# Editing a nanobody against an IPExxxVDY family protein

The surface this nanobody covers, on an IPExxxVDY family protein from Bacteroidota, brings together strands, helices and loops, with hydrophobic side chains lying among polar and charged ones.

Target sequence: MAKKTLFRLEFETEYRVVGVFCPEKDYRLCWLLNSKMGYNFRRLPDFEQVSVEDKPSSFYSVFGFEIESLQRTFFLMNNRSSNGSRLFASPPGLDYLMLVKADESRFNFSDLVKKIRTLPQVTASYLLDDVLGKNKGTFLYDFELYVSQKGKIQKN

Starting nanobody: QVQLAESGGGLVQPGGSLRLSCSASGGDFSDFSMGWYRQAPGKQRELVASIRSSSSNGTNYADSVKGRFTISRDNVEKRVYLEMNNLKPEDTAVYYCNAADVVREYWGQGTQVTVSS

Folding the sequences together gives this model.
Amino acid sequence: MAKKTLFRLEFETEYRVVGVFCPEKDYRLCWLLNSKMGYNFRRLPDFEQVSVEDKPSSFYSVFGFEIESLQRTFFLMNNRSSNGSRLFASPPGLDYLMLVKADESRFNFSDLVKKIRTLPQVTASYLLDDVLGKNKGTFLYDFELYVSQKGKIQKN
Amino acid sequence: QVQLAESGGGLVQPGGSLRLSCSASGGDFSDFSMGWYRQAPGKQRELVASIRSSSSNGTNYADSVKGRFTISRDNVEKRVYLEMNNLKPEDTAVYYCNAADVVREYWGQGTQVTVSS
């Protein structure tokens, strides 16, 4: 069930999770990151969180890009679904997740967070790895499955 | 726009030492991860050493150079250095300075290092 998956995620996943607190709509934040930071986020299929009994599935928008020469992959995911659900209820007010795979011997996440904070529309940003706790591992397993099936970044 | 210029290459005998220097202009130097790559004729460019933008323990080395090469940086003078000791003929290559921020990568033109009797 989830035990083997969590062990695999703790051992094999290299994604770090950055929180972005920003009241803008997803396509607006995406545009700001691209135009102001030189990123290349493009829309991907929604991430589906299958609901428990009596509730519909929740769908969260996802944008992504990669830089092959630096072996870096970036995703921007809305924390709010179209039906009003939140993927993560804590920390309070979290609007977006940025998931980043990068070789940390050549990449400093504090530099990324610092750059994101330069946008006036961003009210806060920081690493969520410790804040998300055990829910992080479960989410990352589901997210990696999504990447393998639906959320592949097309190379152009 | 960041521009990188290498210097300090040359001809040296086996067992000798060289110090490569790379000057950077443009951009916010302290925000860049810096590195040295090398390319021998007919071979792929390979990472030699790297140093992160803001960590006291943020260096990394190829196995073939560990213990012999040392990377360092000077954020005031906007330079990165490669101290190369106990040089071997297999270290012969063009050495390139590299700078990267979150999404962008810059390269110098290279400096030749030749280790020969």

All structures and outcomes here come from computer prediction, and none has been checked by experiment. Residues are numbered sequentially along each chain, not by an antibody scheme. Each trial edits the template, the best design so far.

## Trial 1: tryptophan in place of Ser53

Problem: The binder's Ser53, in CDR2, hydrogen-bonds to target Asp111. What does tryptophan do here?

Solution: Predicted binding is reduced, and no reliable pose emerges. The bulky ring probably cannot reproduce the small hydroxyl's bond. The template stays.

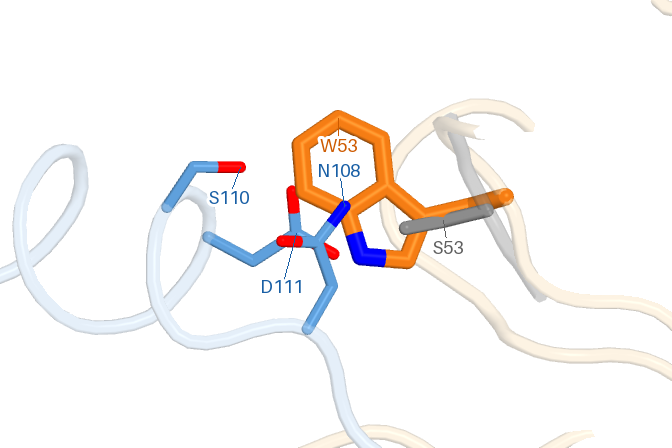
Tryptophan in place of Ser53, overlaid on the template's pose near target Asn108, Ser110 and Asp111, with the old side chain gray, the new orange and target residues blue. In every panel, a dashed line is a polar contact in that particular model; a bond that most other predictions lack is treated as absent in the text.

## Trial 2: aspartate in place of Ser33

Problem: Ser33 in CDR1 grazes target Arg106. How does a negative charge fare beside this arginine?

Solution: The edit is predicted to impair binding severely and is dropped. The model cannot place the binder with confidence. Target Asp111 is also nearby, so repulsion or crowding may outweigh any attraction.

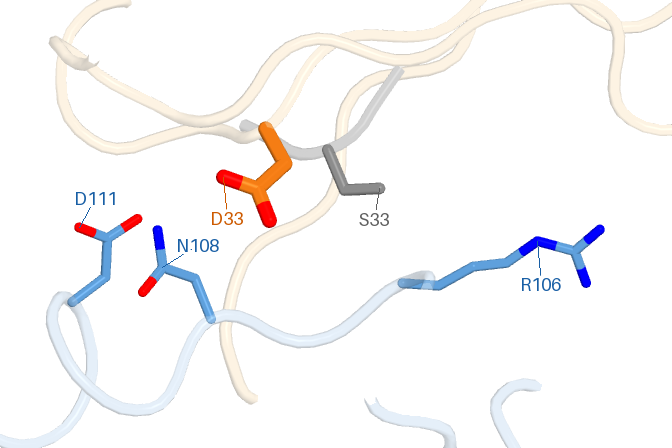
Aspartate in place of Ser33, with target Arg106, Asn108 and Asp111.

## Trial 3: leucine in place of Arg52

Problem: Arg52 in CDR2 hydrogen-bonds to the backbone of target Glu104 and rests against target Ser105. What follows from trading it for a hydrophobic residue?

Solution: Predicted binding is improved, and this becomes the template. Leu52 packs against target Arg106 and Phe107. The binder's Ser33 gains hydrogen bonds to Arg106, and its Ser50 bonds to the backbone of target Ser105. A shorter, uncharged side chain probably lets this target loop settle closer.

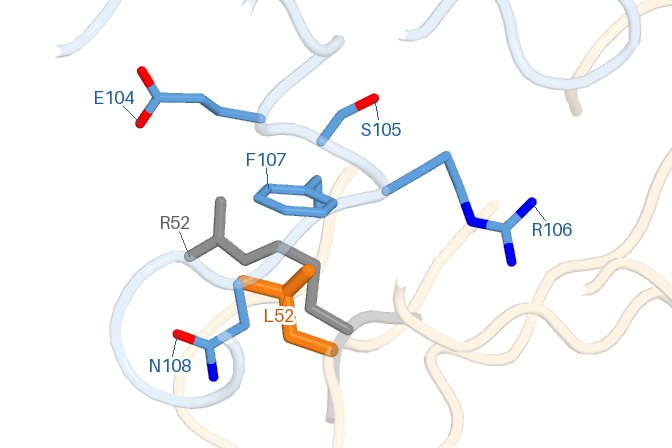
Leucine in place of Arg52, with the target loop from Glu104 to Asn108.

## Trial 4: lysine in place of Glu105

Problem: The binder's Glu105, in CDR3, hydrogen-bonds to target Ser69 and lies against Leu70. What does reversing its charge do?

Solution: Predicted binding is sharply reduced, with no dependable pose. Lysine cannot accept a hydrogen bond as glutamate does, which may contribute. Glutamate stays.

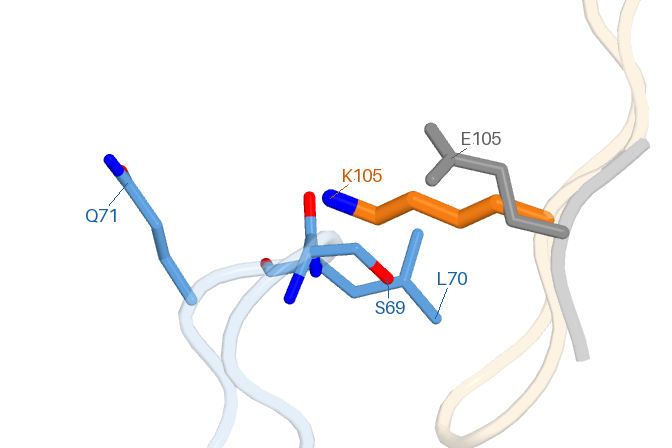
Lysine in place of Glu105, overlaid on the template's pose near target Ser69, Leu70 and Gln71.

## Trial 5: phenylalanine in place of Ser55

Problem: Ser55 in CDR2 only brushes target Asn108. How does an aromatic ring fare there?

Solution: It is predicted to impair binding greatly and is discarded. The pose becomes uncertain. A rigid, nonpolar ring may suit this polar edge poorly.

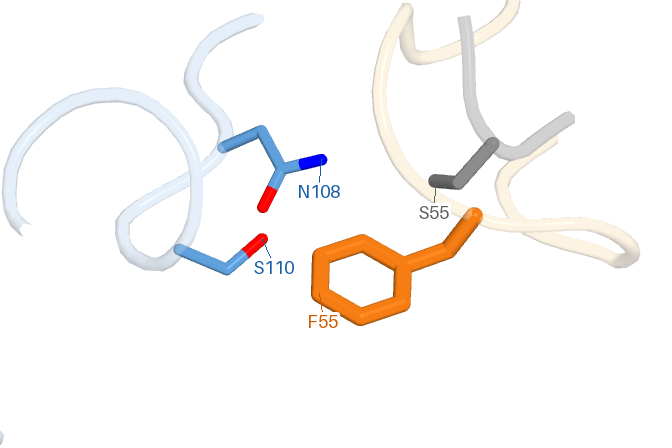
Phenylalanine in place of Ser55, overlaid on the template's pose near target Asn108 and Ser110.

## Trial 6: tryptophan in place of Arg104

Problem: The binder's Arg104, in CDR3, makes slight contact with target Gly38 and Leu70. What happens with tryptophan?

Solution: Predicted binding is greatly reduced, so arginine remains. No convincing pose is found, and the light original contacts do not explain so large a loss.

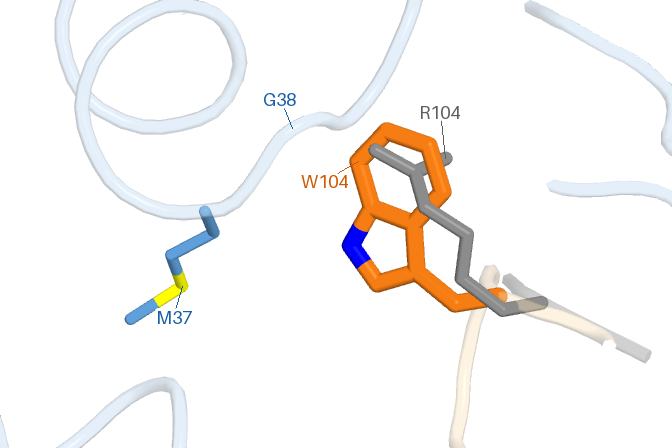
Tryptophan in place of Arg104, with target Met37 and Gly38.

## Trial 7: glutamine in place of Ala100

Problem: In the template, Ala100 of CDR3 lightly touches target Leu70, Arg72 and Arg106. What does a longer, polar side chain do?

Solution: The edit is predicted to improve binding and joins Leu52 in the template. Gln100 packs against Leu70 and Arg106 and hydrogen-bonds to Arg72. It appears to fill space that alanine leaves open while offering the arginine a polar partner.

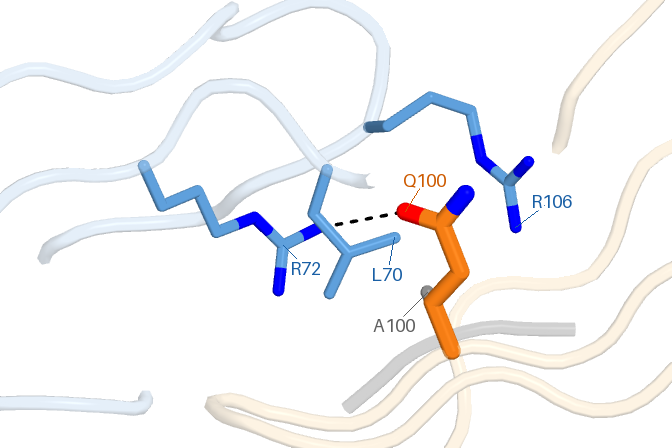
Glutamine in place of Ala100, with target Leu70, Arg72 and Arg106.

## Trial 8: glutamine in place of Ser56

Problem: Ser56 in CDR2 skims target Asn108. Does glutamine's extra reach matter?

Solution: Predicted binding is essentially unchanged, and serine is kept. Gln56 makes no lasting contact with the target and probably faces solvent.

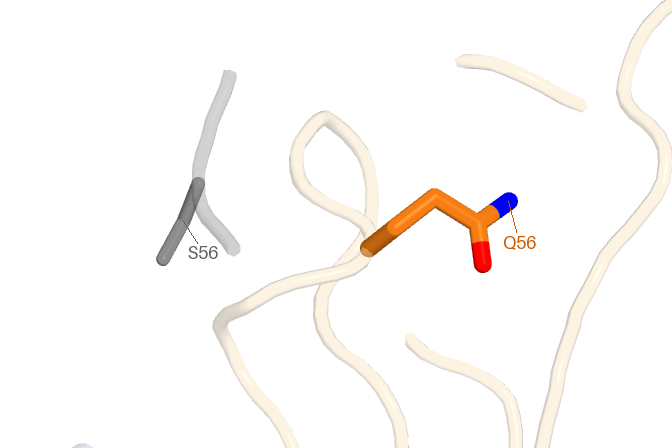
Glutamine in place of Ser56, with the old binder overlaid on the new pose and no target residue near enough to draw.

## Trial 9: arginine in place of Ser55

Problem: The binder's Ser55 now grazes target Asn108 and Asp111. What does a positive charge bring?

Solution: Predicted binding stays about level, as does the template's hold on first place. Arg55 packs against target Lys114, bringing like charges together, so packing and repulsion may cancel.

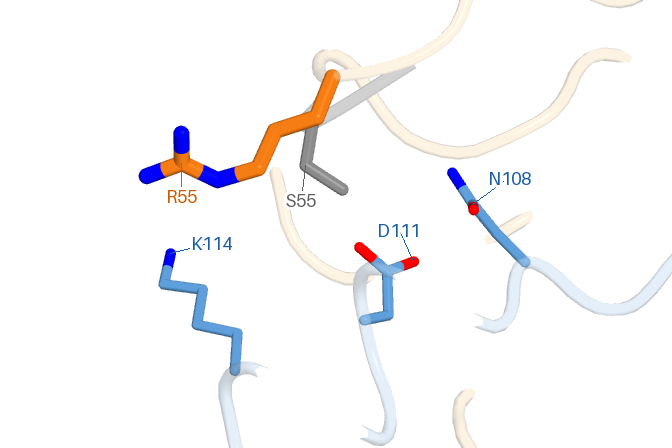
Arginine in place of Ser55, with target Asn108, Asp111 and Lys114.

## Trial 10: asparagine in place of Ser33

Problem: The binder's Ser33 now packs against target Arg106 and hydrogen-bonds with it through both backbone and side chain. How does a neutral amide compare?

Solution: Asparagine is predicted to impair binding and is not kept. It only brushes target Arg106, Phe107, Asn108 and Asp111, and the hydrogen bonds are gone. Together with the aspartate result, this suggests a site that needs serine's compact shape.

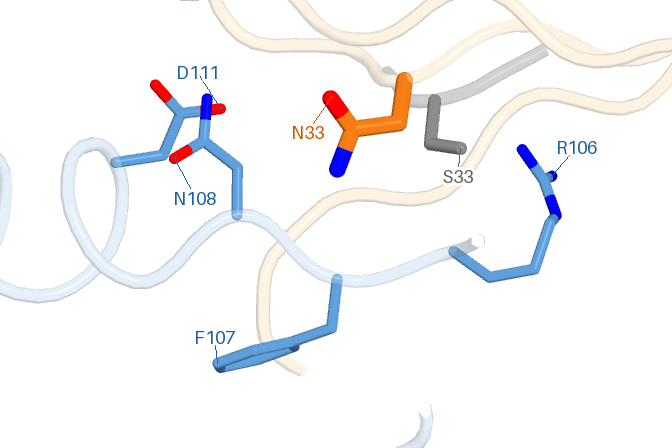
Asparagine in place of Ser33, with target Arg106, Phe107, Asn108 and Asp111.

## Trial 11: leucine in place of Asn98

Problem: Asn98 in CDR3 hydrogen-bonds to target Arg106. What does a nonpolar residue of similar size do?

Solution: Predicted binding is heavily reduced, and asparagine stays. The pose shifts, leaving Leu98 without steady target contact. The binder's Ser33 loses backbone-mediated bonds to Arg106, and its Asp31 loses a salt bridge to target Lys115. New contacts, from Leu52 to target Asp111 and Lys114 and from Gln100 to the Arg106 backbone, do not compensate. Asn98 probably helps anchor the arginine.

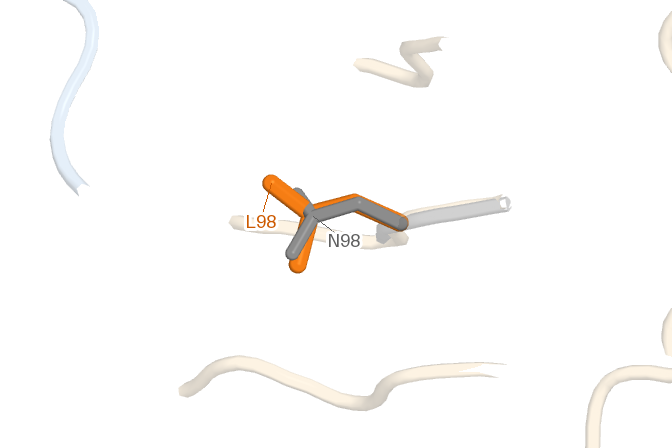
Leucine in place of Asn98, with the old binder overlaid on the new pose and no target residue within drawing range.

## Trial 12: valine in place of Gln100

Problem: The binder's Gln100 lies against target Leu70 and Arg106 and bonds to Arg72. How does a short, branched side chain compare?

Solution: Valine is predicted to impair binding, so glutamine remains. Val100 only grazes those residues, apparently lacking the reach and the polar tip. The binder's Ser33 also loses hydrogen bonds to Arg106, although its Met34 backbone and Ser50 gain contact with that arginine.

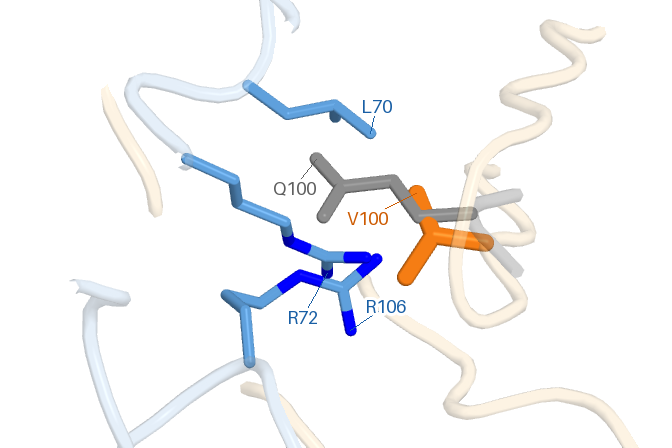
Valine in place of Gln100, with target Leu70, Arg72 and Arg106.

## Trial 13: histidine in place of Asp101

Problem: Asp101 in CDR3 hydrogen-bonds to target Arg72 through its own backbone. Does the side chain matter?

Solution: Predicted binding is strongly reduced, with no trustworthy pose, and the edit is dropped. A backbone contact alone does not explain this. Aspartate may help hold CDR3 in shape.

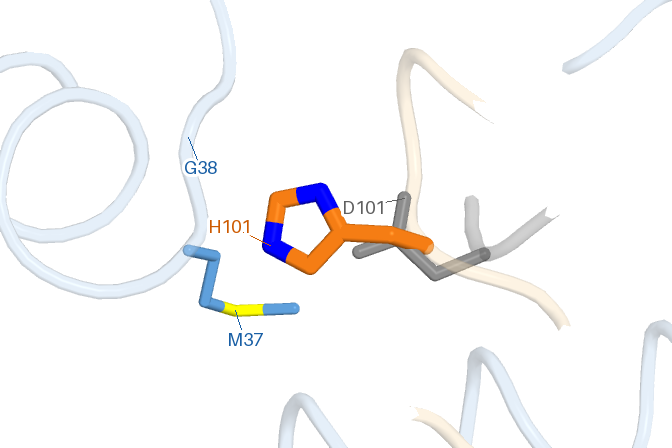
Histidine in place of Asp101, with target Met37 and Gly38.

## Trial 14: tyrosine in place of Gln100

Problem: The binder's Gln100 sits among target Leu70, Arg72 and Arg106. What does an aromatic residue with a polar tip do there?

Solution: Tyrosine is predicted to impair binding badly and is set aside. The binder has no well-defined pose. A space that suits flexible glutamine better than alanine or valine may still be too narrow for a ring.

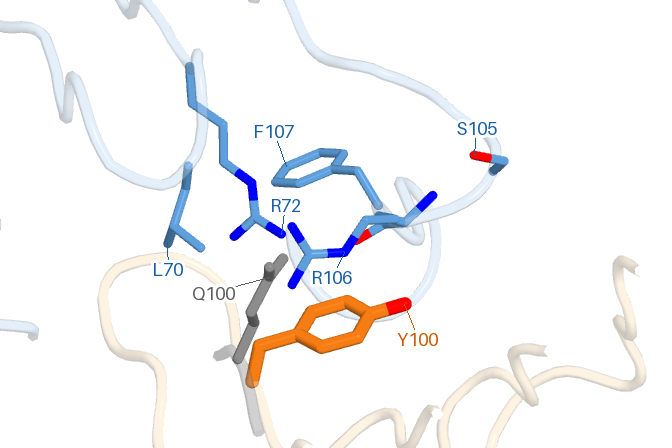
Tyrosine in place of Gln100, with target Leu70, Arg72, Ser105, Arg106 and Phe107.

## Trial 15: asparagine in place of Ser55

Problem: The binder's Ser55 lightly touches target Asn108 and Asp111. What changes with a small amide?

Solution: Predicted binding is much the same, and serine stays. Asn55 merely skims those residues and target Lys114. This position seems to tolerate polar side chains without gaining from them.

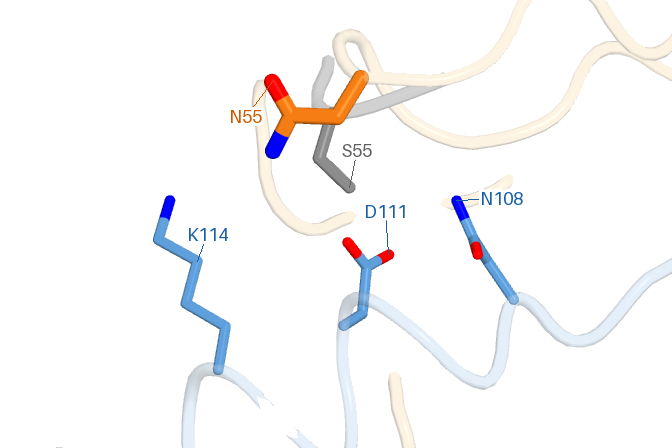
Asparagine in place of Ser55, with target Asn108, Asp111 and Lys114.

## Trial 16: isoleucine in place of Val102

Problem: Val102 in CDR3 nestles against target Tyr39, Phe74, Phe107 and Leu112, and its backbone bonds to Arg72. What does one more carbon do?

Solution: Predicted binding is effectively unchanged, so valine is retained. Ile102 keeps these contacts and reaches target Lys115, while the binder's Leu52 picks up packing against Phe107. Valine probably fills the pocket well enough already.

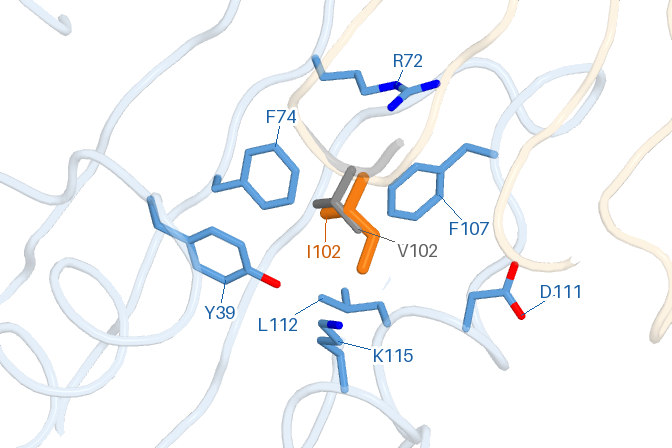
Isoleucine in place of Val102, with target Tyr39, Arg72, Phe74, Phe107, Asp111, Leu112 and Lys115.

## The resulting design

The best design carries leucine in place of Arg52 and glutamine in place of Ala100. Its predicted binding is greatly improved over the start, with moderate confidence in the modelled interface.

Final nanobody: QVQLAESGGGLVQPGGSLRLSCSASGGDFSDFSMGWYRQAPGKQRELVASILSSSSNGTNYADSVKGRFTISRDNVEKRVYLEMNNLKPEDTAVYYCNAQDVVREYWGQGTQVTVSS

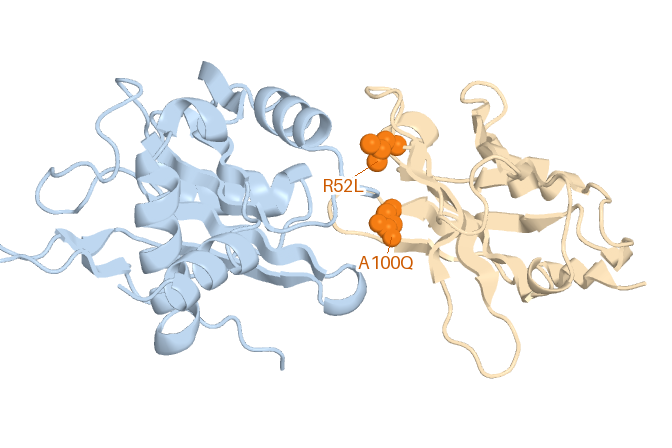
The final complex, with the target pale blue, the binder pale orange and the side chains that differ from the start as orange spheres.

## What this target wants

The predictions favor a binder that surrounds target Arg106, with hydrogen bonds from Ser33, Tyr37 and Asn98 and packing from Leu47, Leu52 and Gln100. Binder position 33 does best small and polar, 98 polar and 52 aliphatic. Position 100 favors a long, flexible amide that also reaches target Arg72.

The target's hydrophobic patch takes valine or isoleucine at binder position 102, with the binder's Val103 covering target Tyr39, Phe65 and Ile67. Around this core, the modelled binder pairs Ser53 with target Asp111 and Asp31 with target Lys115.

The predictions also favor keeping the binder's Asp101, Arg104 and Glu105, though each faces only one alternative here. The polar swaps at binder positions 55 and 56 make little difference. Avoid larger residues at 33, a nonpolar one at 98, a positive charge at 105, and the aromatic rings tried at 53, 55, 100, 101 and 104, all of which are predicted to impair binding.